# Editing a nanobody against a cellobiose phosphotransferase IIB component

The surface this nanobody covers is part loop and part helix, with hydrophobic side chains lying among polar and positively charged ones. It belongs to a putative cellobiose-specific phosphotransferase enzyme IIB component from the Terrabacteria group.

Target sequence: MKKITLLCAAGMSTSMLVKAMQKAAADENFECEIAAFPTSEAKEKAAGSDVILLGPQVRFQKGKIAELLPGIPVEAIDMRMYGRMDGAGVLKFAREKMNA

Starting nanobody: QVKLEESGGGLVQAGRSLRLSCAASEHNDSIALMGWFRQAPGKERESVAVILVRIDITSYADSVKGRFTISRDNAKKTLYLQMNSLKPEDTAVYYCAAMYEDEDEDDSWGQGTQVTVSS

Co-folded model of the target and the binder:
């Protein structure tokens, strides 16, 4: 089972994006765990992830997050996908980054 | 990259309000996000409030929801942060930033404006 972790400054938009990604995963029969947490919880909550995705408000912390969790791909979510709650698009992006 | 200049910081009593301004040097259609960030002494920089510019969606840190409002005036090329009900823990240097659609383009940051909230 793959684990996808989103890191954000907490907000309503992130919960809706997670739900949209979960729906897309179900529609594709892709078994994964998808959850979002504040960046302050990254070391604890994102440990063991197959990919870490950063919301736009926290993308400036990409280097720090990569240092805290070495070996896990850390990528910023495309701002247009984030703003549109494009769960299928973000899931596709996450799956591509896991395999890279 | 645009040049960003913050203003409006200062010393203020808890419970009072301040309005921060961030003037952009030029209009730039490549900007995808503008926002306010802050860094308190001995702490890491954190997001406060952002606008996804093209679709005008705002997002706020939980610690400031209901108290702070981000807005912009495109004609004046200015981003604002209205800070109400200020608390001592809001004390920080506040930075304005612009982030571009092209991820290879470096983010633009202002020099910061100090906000100090006394009890």
């Amino acid at each position: 089972m793959k684990k996808i972790t989103l890191l954000c400054a907490a907000g309503m938009s992130t919960s809706m994006l997670v739900k949209a990604m979960q729906k897309a995963a179900a529609d594709e029969n892709f078994e994964c765990e998808i959850a979002a947490f504040p960046t302050s919880e990254a070391k604890e909550k994102a440990a063991g992830s197959d990919v870490i995705l950063l919301g736009p408000q926290v993308r400036f912390q990409k280097g720090k997050i990569a240092e805290l969790l070495p070996g896990i791909p850390v990528e910023a979510i495309d701002m247009r996908m984030y703003g549109r709650m494009d769960g299928a698009g973000v899931l596709k992006f996450a799956r591509e980054k896991m395999n890279a | 990259q645009v040049k960003l200049e913050e203003s409006g910081g200062g010393l203020v009593q808890a419970g009072r309000s301040l309005r921060l301004s961030c003037a952009a040097s030029e209009h730039n259609d490549s900007i995808a996000l503008m926002g306010w960030f802050r860094q308190a002494p001995g702490k890491e920089r954190e997001s406060v409030a952002v606008i996804l510019v093209r679709i005008d969606i705002t997002s706020y840190a939980d610690s400031v929801k209901g108290r702070f409002t981000i807005s912009r005036d495109n004609a004046k090329k200015t981003l604002y942060l209205q800070m109400n009900s200020l608390k001592p823990e809001d004390t920080a240097v506040y930075y304005c930033a612009a982030m571009y659609e092209d991820e290879d383009e470096d983010d633009s940051w202002g020099q910061g404006t100090q906000v100090t909230v006394s009890s």

Residues are numbered sequentially along each chain, without an antibody numbering scheme. At the start, the nanobody's framework meets target F60 and K64, CDR3 reaches R59, and CDR1 and CDR2 cover P56, Q57, M79, Y82 and G83.

Every structure and binding effect described here is predicted by computation, and none is measured. Each step edits the incumbent, the best design so far, and is compared with it.

## Step 1: N28D/I57K/E103P

Binder N28, in CDR1, has no stable contact with the target. I57, in CDR2, rests on target G83, and E103, in CDR3, grazes target R59 and A76. Together the edits are predicted to strengthen binding greatly, and all are carried forward.

D28 remains out of contact, K57 brushes target M85, and P103 brushes R59. Elsewhere, binder S59 settles against target M12, and binder D62 forms a backbone-to-backbone hydrogen bond with target A10. Proline may stiffen CDR3, but no edit can be credited individually.

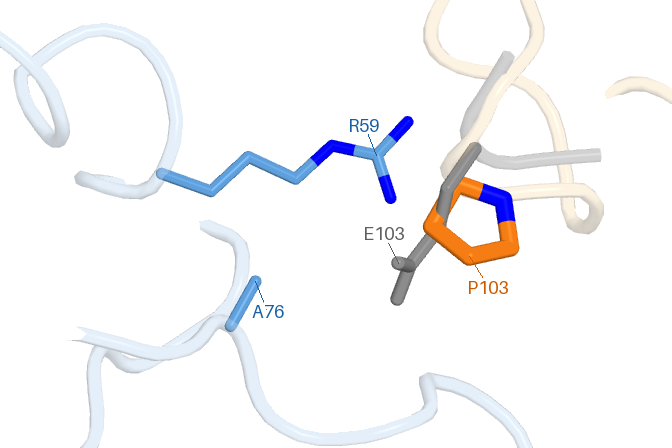
E103P near target R59 and A76, with the old side chain gray, the new one orange and target residues blue. In every panel, a dashed line is a polar contact in that particular model; the discussion ignores those that don't recur across predictions.

## Step 2: I55Y

Binder I55, in CDR2, lies against target G83. Tyrosine here is predicted to strengthen binding, and it joins the incumbent.

Y55 spreads over target R80, G83 and R84 and hydrogen-bonds to the R80 backbone. Binder E101 also gains a salt bridge with R80, and D62 a hydrogen bond to the backbone of target G11. Glycine leaves a helix surface open, which probably suits a broad ring with a polar tip.

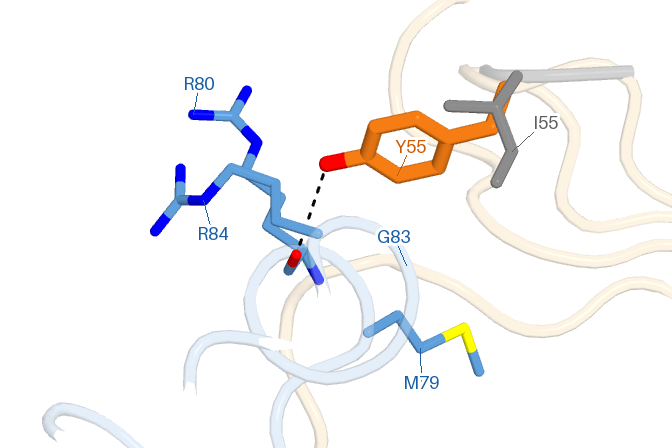
I55Y with target M79, R80, G83 and R84.

## Step 3: M99G

In CDR3, binder M99 nestles against target R59 and M79. The prediction for glycine is much weaker binding, so methionine stays.

The variant has no reliable pose from which to read contacts. Removing the side chain plausibly leaves a gap and loosens the loop.

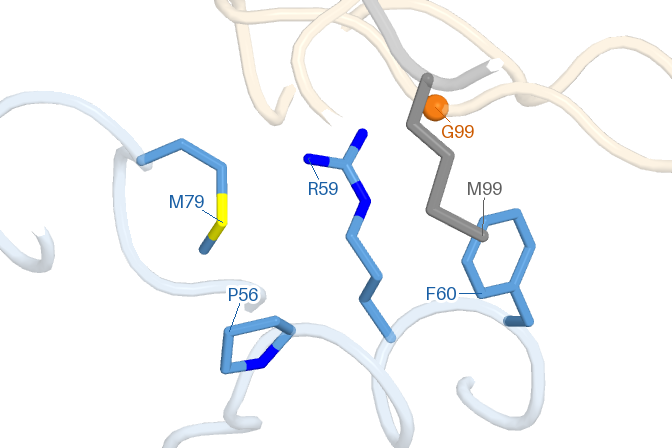
M99G with target P56, R59, F60 and M79.

## Step 4: V50L

Binder V50, in CDR2, sits against target Q57. Leucine is predicted to weaken binding sharply and is discarded.

No trustworthy arrangement of the complex emerges. Both residues are hydrophobic, so leucine's extra length and different branching are the likelier problem.

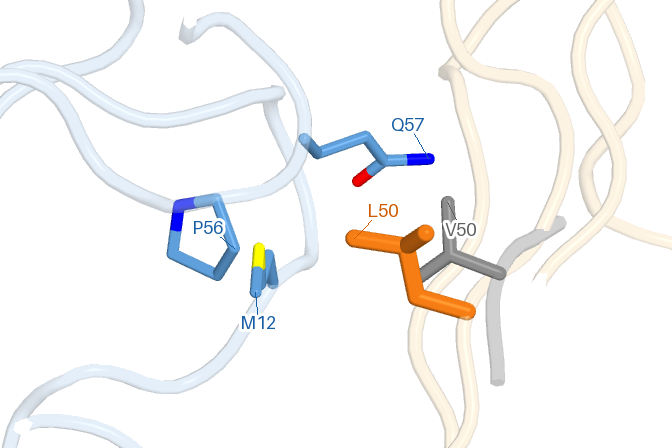
V50L with target M12, P56 and Q57.

## Step 5: D102E

Binder D102, in CDR3, only skims target R59. Predicted binding is essentially unchanged with glutamate, and the incumbent stands.

E102 skims R59 too, suggesting a peripheral position where either acid serves. Binder R54 loses its packing on target R80, and D62 its hydrogen bond to target G11, without evident cost.

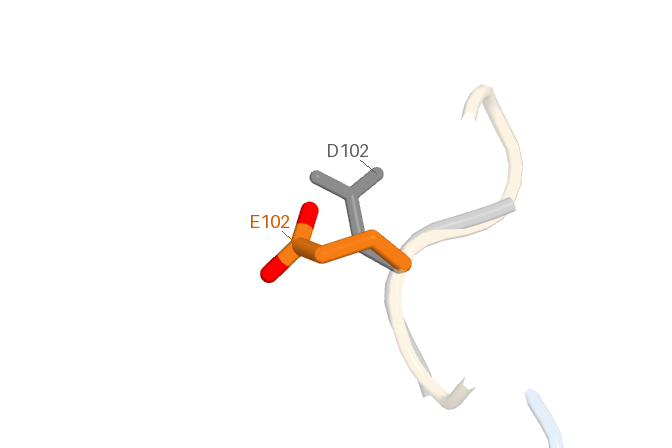
D102E, with no target residue close enough to be drawn.

## Step 6: V50I

Binder V50, resting on target Q57, now becomes isoleucine. This is predicted to weaken binding greatly, and valine is retained.

I50 still lies against Q57, while binder K65 loses contact with target G11. The contacts alone hardly explain so large an effect. Taken with leucine, the result suggests a space too tight for one more carbon.

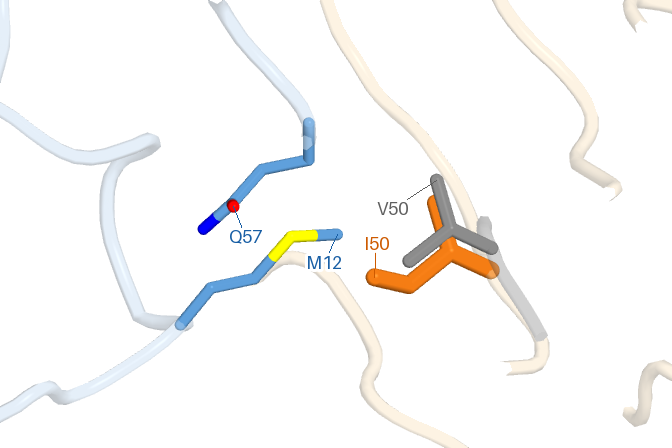
V50I with target M12 and Q57.

## Step 7: D107Q

Binder D107, in CDR3, forms a salt bridge with target R59. Glutamine is predicted to weaken binding and is not kept.

Q107 leans on target F60 instead. A neutral amide cannot offset arginine's charge, and the new packing apparently fails to compensate.

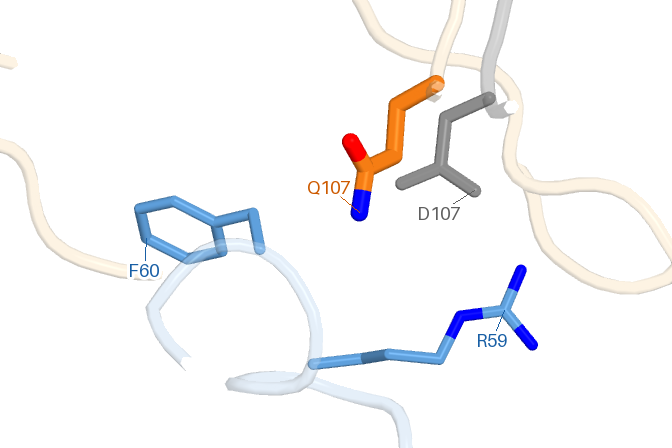
D107Q with target R59 and F60.

## Step 8: D107Y

The same binder aspartate, paired with target R59, is exchanged for tyrosine. Predicted binding weakens greatly, so D107 remains.

Y107 lies against target R59 and F60 and hydrogen-bonds to the backbone at P56 and F60, while binder R54 slips off target R80. Both replacements sacrifice the salt bridge, and tyrosine's bulk may add strain. New contacts need not repay a lost charge pair.

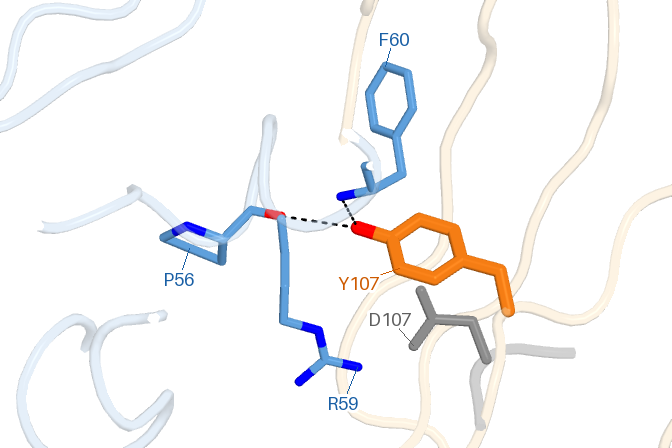
D107Y with target P56, R59 and F60.

## Step 9: A32L/Y55N/E101W

Binder A32, in CDR1, touches target M79. Y55 covers target R80, G83 and R84, and E101, in CDR3, pairs with R80. The combination is predicted to weaken binding severely and is dropped.

The pose is too uncertain to interpret. Crowding at M79, loss of the tyrosine ring and loss of the salt bridge could each contribute.

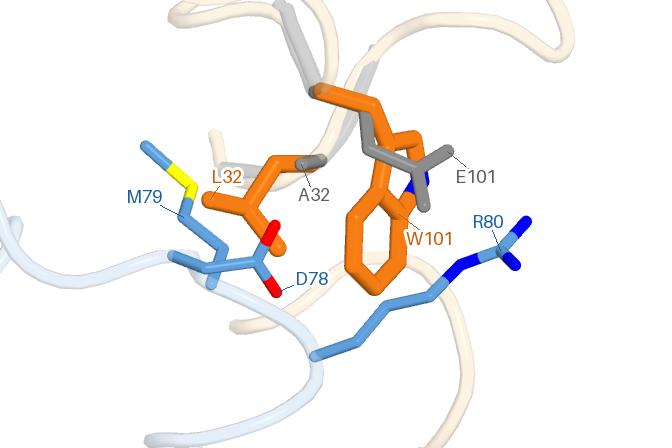
E101W and A32L laid onto the earlier design's pose, with target D78, M79 and R80.

## Step 10: M99D

Binder M99, lodged against target R59 and M79, becomes aspartate. Much weaker binding is predicted, and the incumbent is unchanged.

No dependable pose is found. An acid near arginine might seem attractive, but aspartate is short and costly to bury. Together with glycine, it suggests that this position needs nonpolar bulk.

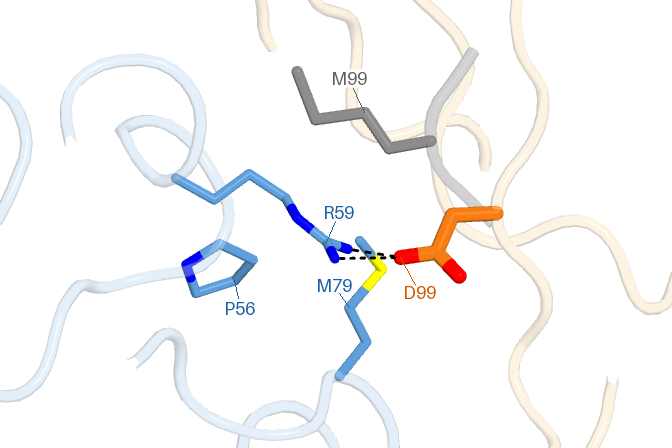
M99D with target P56, R59 and M79.

## Step 11: A32G

Binder A32 presses its methyl group against target M79. Removing that group is predicted to strengthen binding, and G32 is carried forward.

G32 has only a faint contact with M79, but binder L52 now packs against that methionine, and V50 gains target M12. Extra room or backbone freedom may let the neighbouring residues seat better.

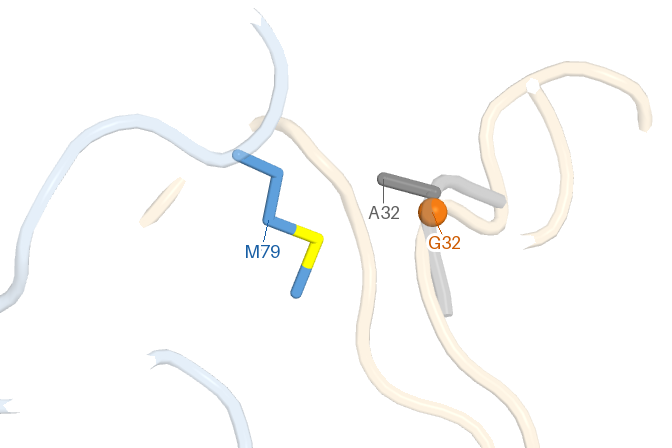
A32G with target M79.

## Step 12: L33D/V50G/R54K

Binder L33, in CDR1, contacts target P56, Q57 and M79. V50 contacts target M12 and Q57, and R54, in CDR2, lies against the like-charged target R80. These edits are predicted to weaken binding greatly, and none is kept.

D33 still meets P56 and M79 and hydrogen-bonds to Q57. G50 scarcely reaches its partners, and K54 has no lasting contact. Binder F37 and S47 make new contacts with Q57, but S47 loses its bond to that residue's backbone, and Y55 lets go of R80. A buried charge and a cavity are plausible causes, though neither is isolated.

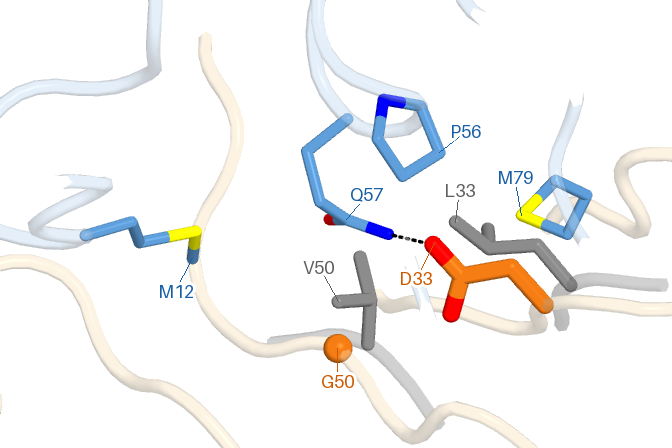
L33D and V50G with target M12, P56, Q57 and M79.

## Step 13: R54A

Binder R54 rests on target R80, bringing positive charges together. Alanine leaves predicted binding about the same, so the incumbent keeps arginine.

A54 makes only glancing contact with R80. Lost packing and relieved repulsion may roughly cancel.

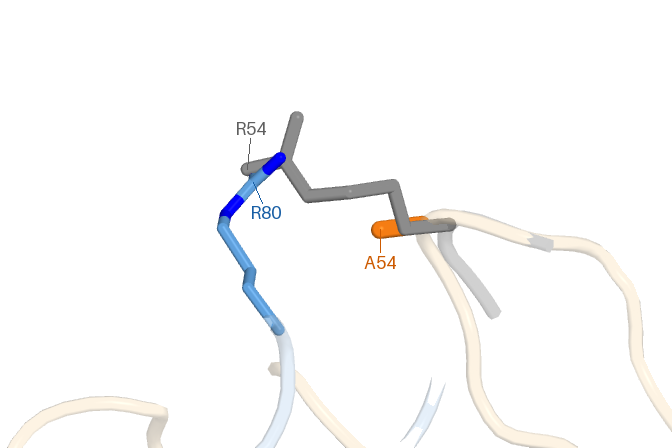
R54A with target R80.

## Step 14: E101A

Binder E101 both packs against target R80 and forms a salt bridge with it. Alanine is predicted to weaken binding and is set aside.

A101 merely brushes target R59 and M79, and binder L52 loses its contact with M79. This single edit supports the inference that glutamate's reach and charge help hold the helix.

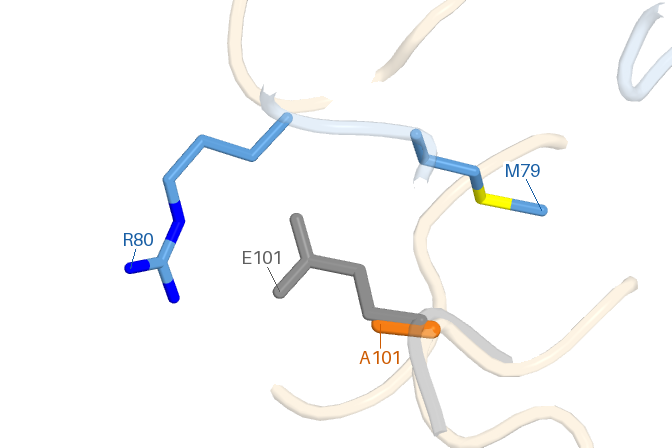
E101A with target M79 and R80.

## Step 15: L52M/Y55D/E101M

Binder L52, in CDR2, lies on target M79 and Y82. Y55 spans target R80, G83 and R84, and E101 pairs with R80. Predicted binding is far weaker with these edits, and they are discarded.

M52 and M101 only graze target M79, and D55 has no stable partner despite the nearby arginines. Binder L33 also leaves target P56, and R54 leaves R80. The hold on the helix seems to loosen broadly, but the edits' shares cannot be separated.

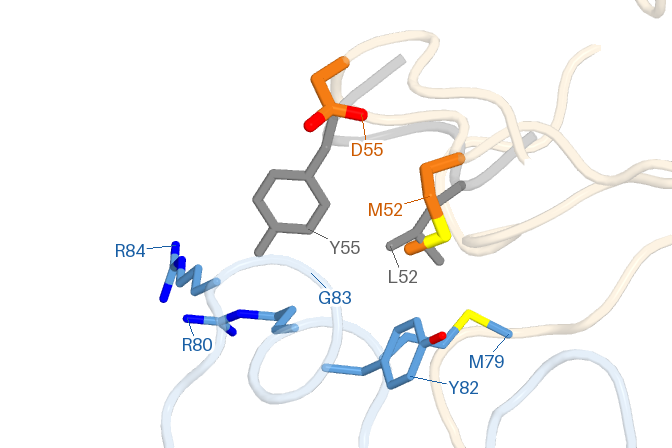
Y55D and L52M with target M79, R80, Y82, G83 and R84.

## Step 16: R54D

Binder R54, lying against target R80, has its charge reversed. The edit is predicted to weaken binding and is not adopted.

D54 forms no lasting contact, and binder L52 loses target M79. Since alanine is tolerated, losing arginine is an unlikely explanation by itself. Aspartate may disturb the loop while being too short to pair with R80.

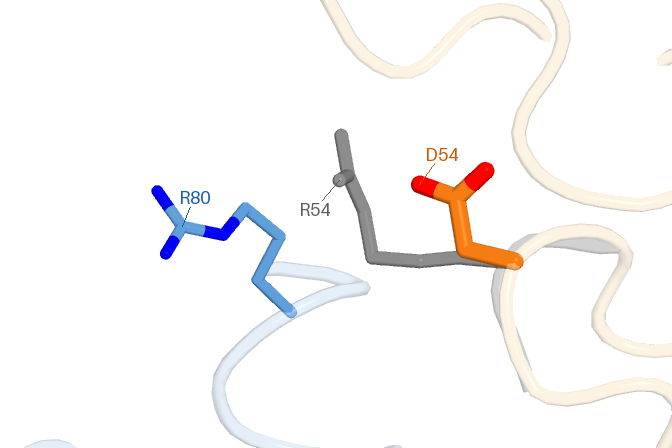
R54D with target R80.

## What the predictions favor

The best design overall comes from step 11 and carries N28D/A32G/I55Y/I57K/E103P. It is predicted to bind much more strongly than the starting nanobody, with a confidently modelled interface.

Final nanobody: QVKLEESGGGLVQAGRSLRLSCAASEHDDSIGLMGWFRQAPGKERESVAVILVRYDKTSYADSVKGRFTISRDNAKKTLYLQMNSLKPEDTAVYYCAAMYEDPDEDDSWGQGTQVTVSS

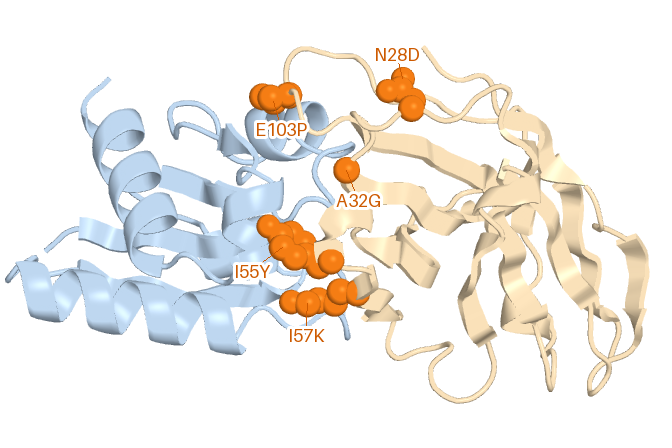
The whole final complex, with the target pale blue, the binder pale orange and side chains that differ from the start as orange spheres.

On the target's helical patch, the predictions favor tyrosine at binder position 55 over R80, G83 and R84, and glutamate at 101 to pair with R80. Near target M79 they prefer glycine to alanine at binder 32. Binder L33 and L52 supply hydrophobic packing there, though neither is tested alone.

On the target's loops, they favor aspartate at binder 107 for R59, methionine at 99 against R59 and F60, and valine at 50 against M12 and Q57. The unedited framework completes the modelled interface: F37, R45 and W109 surround target F60, E44 pairs with target K64, and D62 and K65 hydrogen-bond to the backbone of target G11.

Binder positions 102 and 54 appear more forgiving, accepting glutamate and alanine respectively. The predictions argue against enlarging V50, stripping the side chain from M99, or giving up the salt bridges to target R59 and R80. They also disfavor aspartate at binder 54 or 99: a nearby target arginine is not reason enough to add an acid.